# Shaping a nanobody against a Streptomyces thioredoxin family protein

The target is a thioredoxin family protein from Streptomyces, or possibly one domain of it.

Target sequence: MTATADLLAVTDADFEKEVIASPIPVLVEFTASWCSPCRMMLPVLTQLAAERAGALKVLTMDVESNPRTQSDYSVLAMPTLIGFRNGEPITSLVGAVSGLRLREHFAGLL

The site runs from a helical stretch (S71–Y73) through a loop (S74–A77), and takes in strand residues T80, I82 and P89–V94, along with helix residue H105.

The binder is a nanobody, numbered sequentially along its chain rather than by an antibody scheme.

Starting sequence: QVQLQESGGGLVQPGGSLRLSCAASGTGKFSRFLGWYRQAPGKERELVASITFEDTTAYAESVEGRFTISRDNVKNTLYLQMNSLKPEDTAMYYCRDSLRKSWGQGTQVTVSS

All structures and binding outcomes here are computed, not measured. Each mutant is compared with the parent, meaning the best design so far. The first parent is the starting nanobody, which has no reliably modelled position on the target.

## The binder's CDR loops

Computed for Y59→S: essentially unaltered binding. The small CDR2 serine only grazes target L76, and with no dependable parent pose, we cannot tell what the tyrosine was doing. Y59 stays.

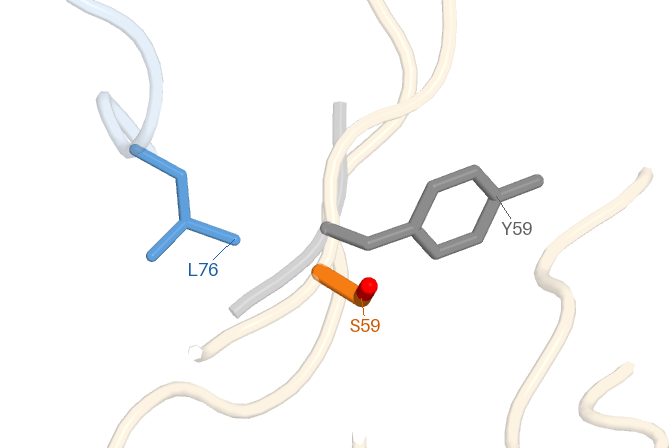
Y59→S near target L76, with the old side chain gray, the new one orange and target residues blue. Only one of the repeated predictions is pictured each time, with dashes for its possible hydrogen bonds; a bond that most other predictions lack is treated as absent in the text.

F33→Y is evaluated for its effect on binding, and the predicted call is unfavorable. It adds a hydroxyl to an aromatic ring in CDR1. Neither version settles on the target, so contacts cannot explain the decline, and F33 stays.

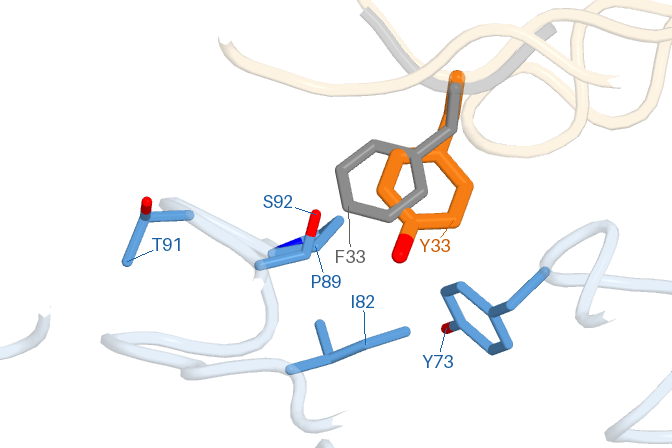
F33→Y with target Y73, I82, P89, T91 and S92.

Introduce S50→E/E54→Q and what you get is a predicted decline in binding. The pair adds a negative charge at one CDR2 position and removes one from another. The pose remains uncertain, neither change can be singled out, and both are dropped.

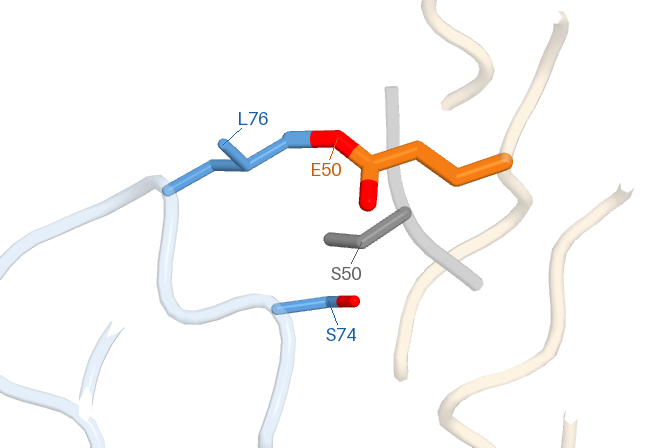
S50→E with target S74 and L76.

When you put S50→I/F53→H into the binder, predicted affinity falls. One CDR2 position loses its hydroxyl while the other gains a more polar ring. Again there is no trustworthy interface to inspect, and the parent stands.

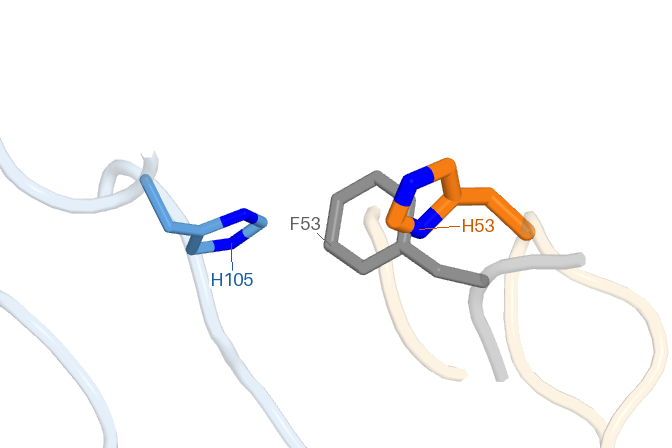
F53→H near target H105, with the old binder laid onto the new pose.

With L99→F included, the binder is expected to underperform the parent. The bulkier CDR3 side chain brings no settled pose, leaving the cause unclear. L99 is kept.

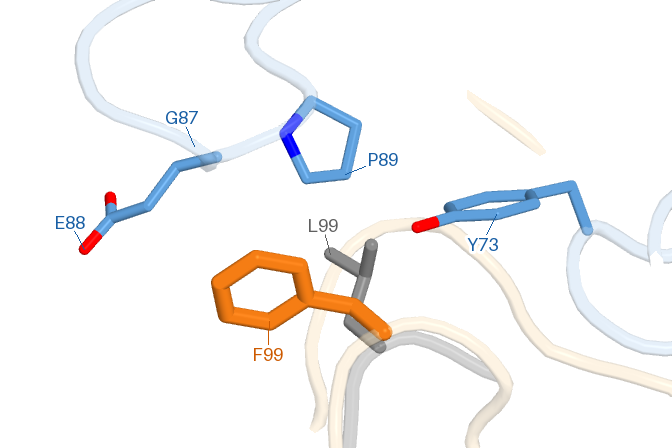
L99→F with target Y73, G87, E88 and P89.

## The target's S74 loop and its neighbors

Computed for T52→I/R96→G: tighter binding. The nanobody now takes up a defined position, with I52 in CDR2 resting against target S74, while G96 in CDR3 makes no lasting contact. Replacing threonine's hydroxyl with hydrocarbon may make this surface easier to bury, but the two substitutions arrive together and neither can claim the gain. This mutant becomes the parent.

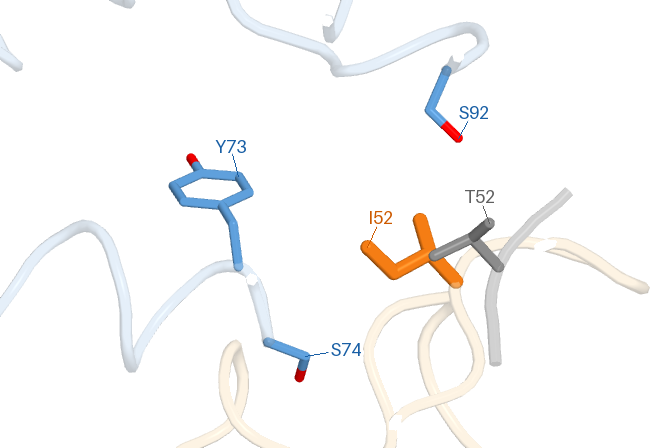
T52→I with target Y73, S74 and S92.

For S98→T, the predicted call is neutral. In CDR3, S98 hydrogen-bonds to target S74 and the backbone of S71, and leans on D72. Threonine keeps the S74 bond but takes the backbone of D72 as its other partner, while binder F33 loses its backbone bond to S74. The shared hydroxyl probably lets either residue serve. S98 stays.

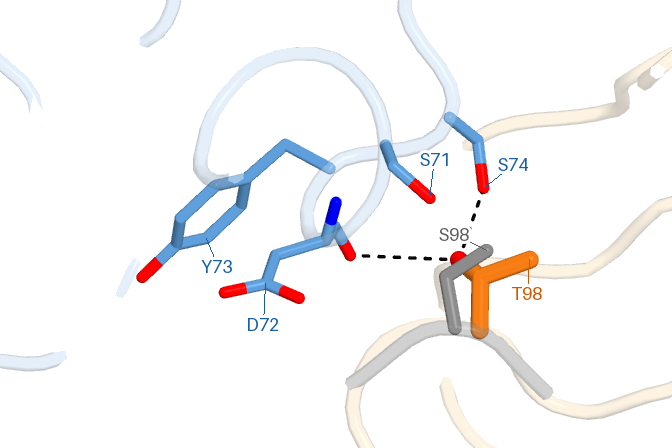
S98→T with target S71, D72, Y73 and S74.

Introduce G35→F/F53→V and the model shows no real shift in binding. CDR1 position 35 only brushes target S74, as glycine or phenylalanine. F53 lies along target P89–S92, whereas valine gives up P89 and adds a backbone hydrogen bond to S92.

Binder I52, E54 and T56 also gain contacts with that strand, while F33 and L47 lose links to S74 and L99 loses its backbone bond to D72. Gains on one side appear to offset losses on the other, and the pair is not kept.

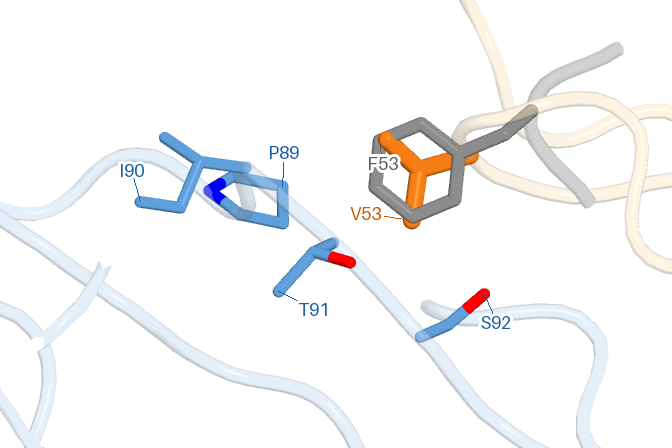
F53→V with target P89, I90, T91 and S92.

When you put G35→N into the binder, predicted affinity falls. The glycine has little contact to lose, yet the pose becomes uncertain. Size alone is an unlikely cause, since phenylalanine was tolerated alongside V53. A polar amide may simply suit this spot poorly. G35 stays.

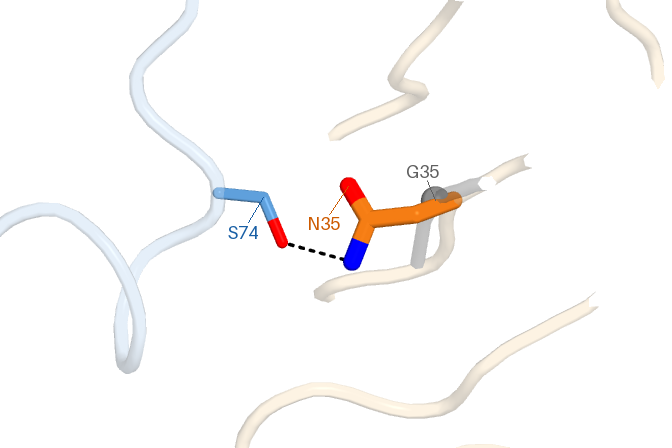
G35→N near target S74.

Carrying R32→G/F53→N, the binder is expected to trail the parent by a wide margin. R32 in CDR1 hydrogen-bonds to the backbone of target P89, and F53 covers the strand from there to S92. The mutant removes both the arginine side chain and the nonpolar ring, and no longer docks convincingly. Either loss could be responsible, and both substitutions are discarded.

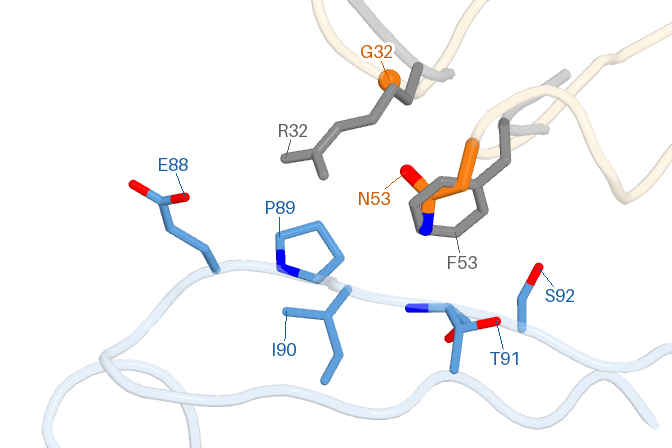
R32→G/F53→N with target E88, P89, I90, T91 and S92.

Computed for S50→G: weaker binding. S50 sits against target S74 and hydrogen-bonds to its backbone. Glycine has no side chain for either job, and the pose loses definition. The earlier pairs that replaced S50 also fared worse, consistent with a need for a small hydroxyl here. Serine stays.

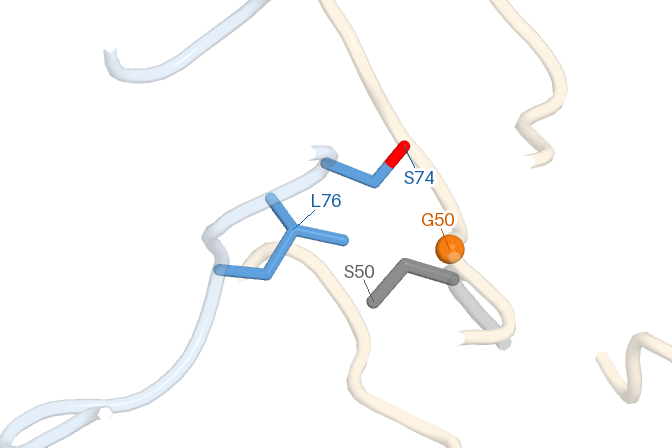
S50→G with target S74 and L76.

For F33→T, the predicted call is strongly unfavorable. The phenylalanine ring nestles against target Y73 and P89, while its backbone bonds to S74. Threonine is probably too short and polar to bridge those rings, and no reliable pose survives. F33 is retained.

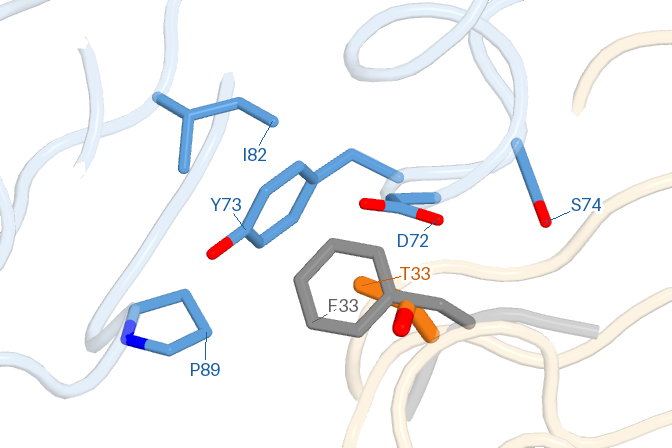
F33→T with target D72, Y73, S74, I82 and P89.

Introduce F33→Y/T56→Q and you get a modelled decline in binding. In the parent, F33 meets target Y73 and P89, and T56 in CDR2 touches V94. The mutant has no dependable pose and is dropped. Tyrosine is the likelier culprit, having already fared worse alone, and its hydroxyl may fit badly in these largely nonpolar surroundings.

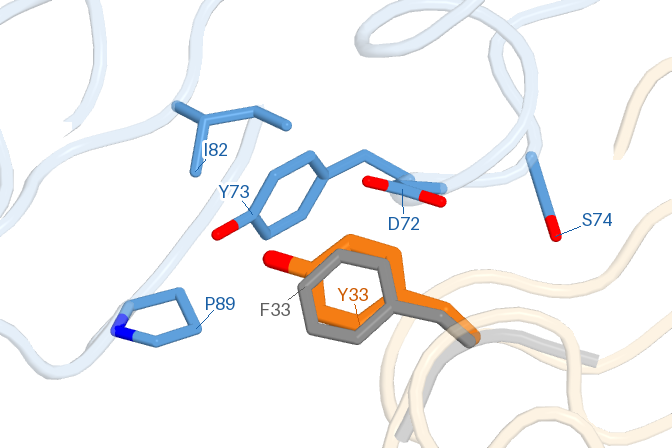
F33→Y with target D72, Y73, S74, I82 and P89.

When you put L99→G into the binder, predicted affinity holds. Leucine lies against target Y73 and shares a backbone-to-backbone hydrogen bond with D72, while glycine merely skims D72. Those contacts seem dispensable, although the earlier phenylalanine shows that not every replacement is harmless. The parent keeps L99.

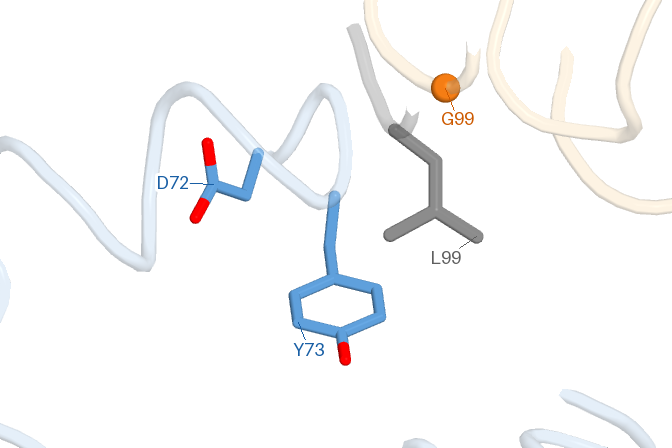
L99→G with target D72 and Y73.

## The target's P89–V94 strand and the surrounding surface

With F53→I included, the binder is expected to outbind the parent. Isoleucine keeps the ring's contacts with target P89, T91 and S92 but lets go of I90. Binder T56 gains a hydrogen bond to S92, while I52 leaves S74 and L99 loses its backbone bond to D72.

A compact, branched hydrocarbon may seat CDR2 better against the strand. Valine brought a similar shift without a net gain, but it is shorter and came paired with G35→F. I53 joins the parent.

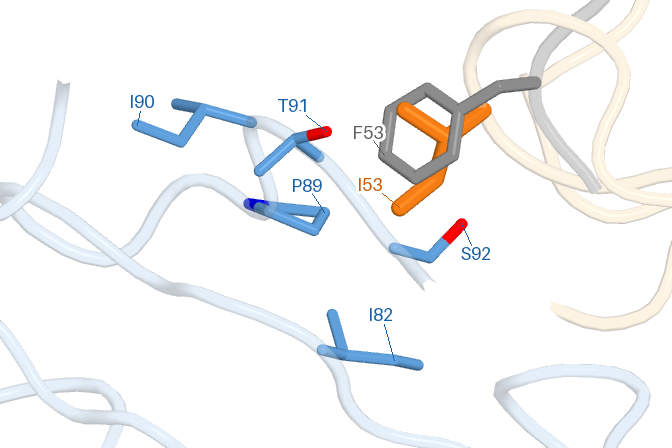
F53→I with target I82, P89, I90, T91 and S92.

Computed for E54→D: about the same binding. Glutamate makes only glancing contact with target I90. The shorter aspartate tucks against T91 and hydrogen-bonds to it, and binder I52 returns to S74. These additions bring no clear benefit, a reminder that contacts alone do not settle the outcome. E54 remains in the parent.

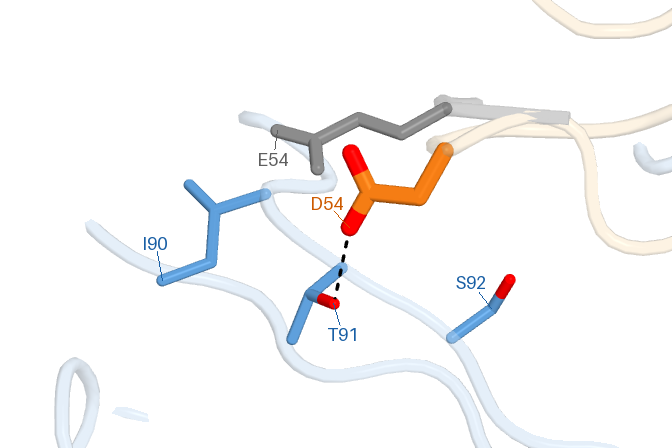
E54→D with target I90, T91 and S92.

For T56→Q on its own, the predicted call is favorable. Threonine hydrogen-bonds to target S92 and touches V94. Glutamine gives up that bond but stretches along L93 and V94 and bonds to the V94 backbone, while binder E54 settles against T91. A longer side chain with an amide tip plausibly suits a strand offering both nonpolar surface and backbone partners. The result also points to tyrosine as the problem in F33→Y/T56→Q, though the parent has since changed. Q56 is carried forward.

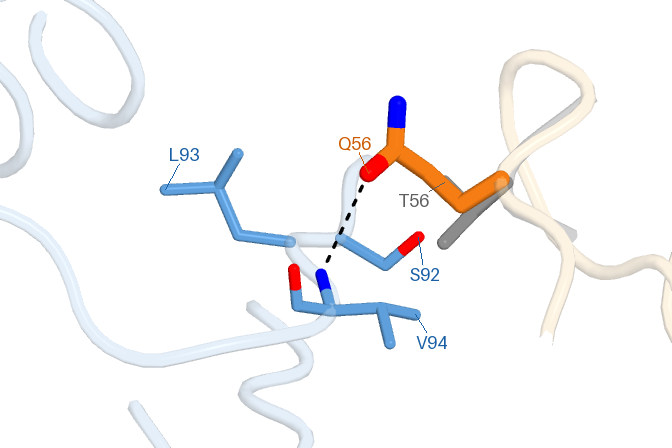
T56→Q with target S92, L93 and V94.

Introduce L34→Y/T57→Y and you get a steep predicted decline in binding. Before and after, CDR1 position 34 hardly reaches target S74, and CDR2 position 57 hardly reaches V94. Binder A58 loses its contact with A77, which seems too little to explain the drop. The large rings might disturb the nanobody's own structure, but neither is tested alone. Both are dropped.

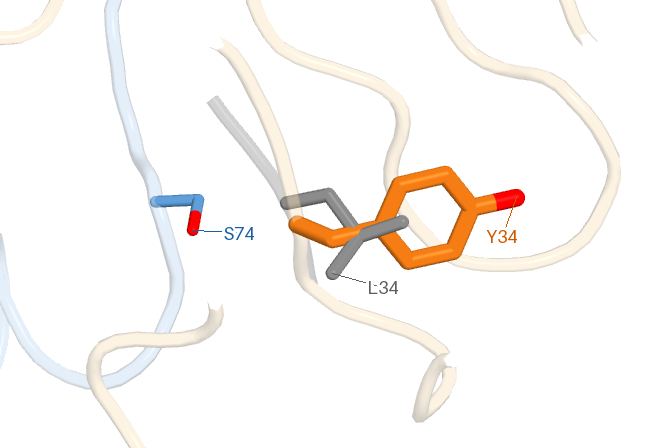
L34→Y near target S74.

When you put E54→D/G96→R into the binder, predicted affinity rises. In this parent, E54 rests on target T91 and hydrogen-bonds to T91 and H105. Aspartate keeps the T91 contacts and trades H105 for the backbone of S92. The restored R96 only grazes S71, where glycine had no stable contact. Binder I53 lets go of P89, and L99 of D72.

E54→D was neutral before Q56 arrived, so the gain could come from the arginine, the new surroundings or both. The return of R96 also suggests that I52 drove the earlier paired improvement. Both substitutions are kept.

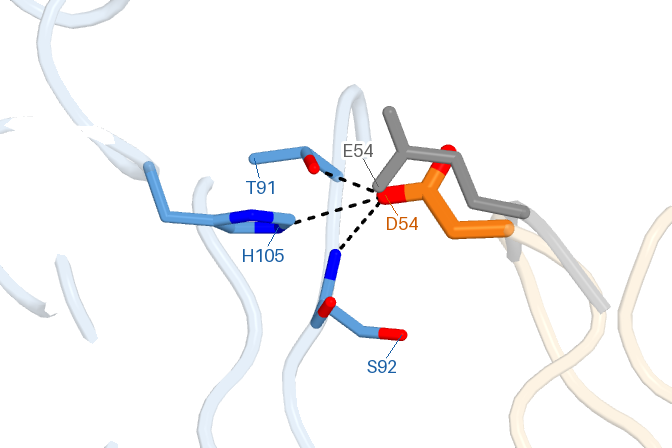
E54→D with target T91, S92 and H105.

## What the target wants

The best design carries T52→I/F53→I/E54→D/T56→Q, all in CDR2. It is predicted to bind far better than the starting nanobody, through a confidently modelled interface.

Final sequence: QVQLQESGGGLVQPGGSLRLSCAASGTGKFSRFLGWYRQAPGKERELVASIIIDDQTAYAESVEGRFTISRDNVKNTLYLQMNSLKPEDTAMYYCRDSLRKSWGQGTQVTVSS

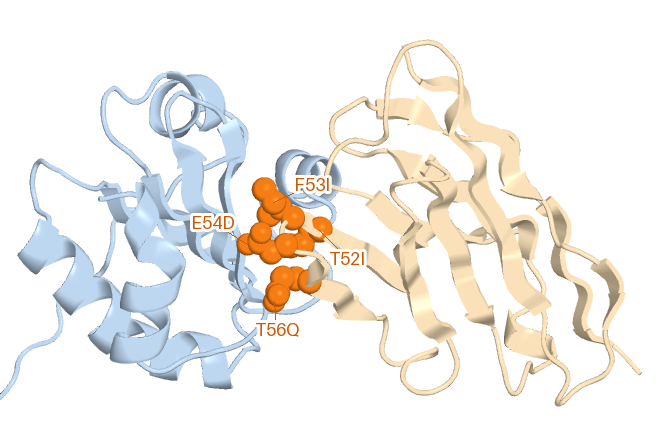
The final complex, with the target pale blue, the binder pale orange and side chains that differ from the start shown as orange spheres.

The predictions favor a binder that holds both the S74 loop and the P89–V94 strand. Between them, binder F33 supplies a nonpolar ring against target Y73, I82 and P89, and R32 bonds to the P89 backbone. At target S74, the preference is for a small hydroxyl at binder position 50, with hydrophobic I52 alongside. Binder L47 and A58 cover the rest of that loop, although neither was varied.

Along the strand, the models favor a branched hydrocarbon at binder position 53, an acid at 54 to engage T91, and glutamine at 56 to reach L93 and V94. CDR3 appears more forgiving: serine or threonine serves at 98, and 99 can do without its side chain. Binder K101, also untested, forms a salt bridge with target D72.

The predictions argue against tyrosine or threonine at 33, replacing S50, asparagine at 35 and phenylalanine at 99. They are also strongly against the pairs R32→G/F53→N and L34→Y/T57→Y.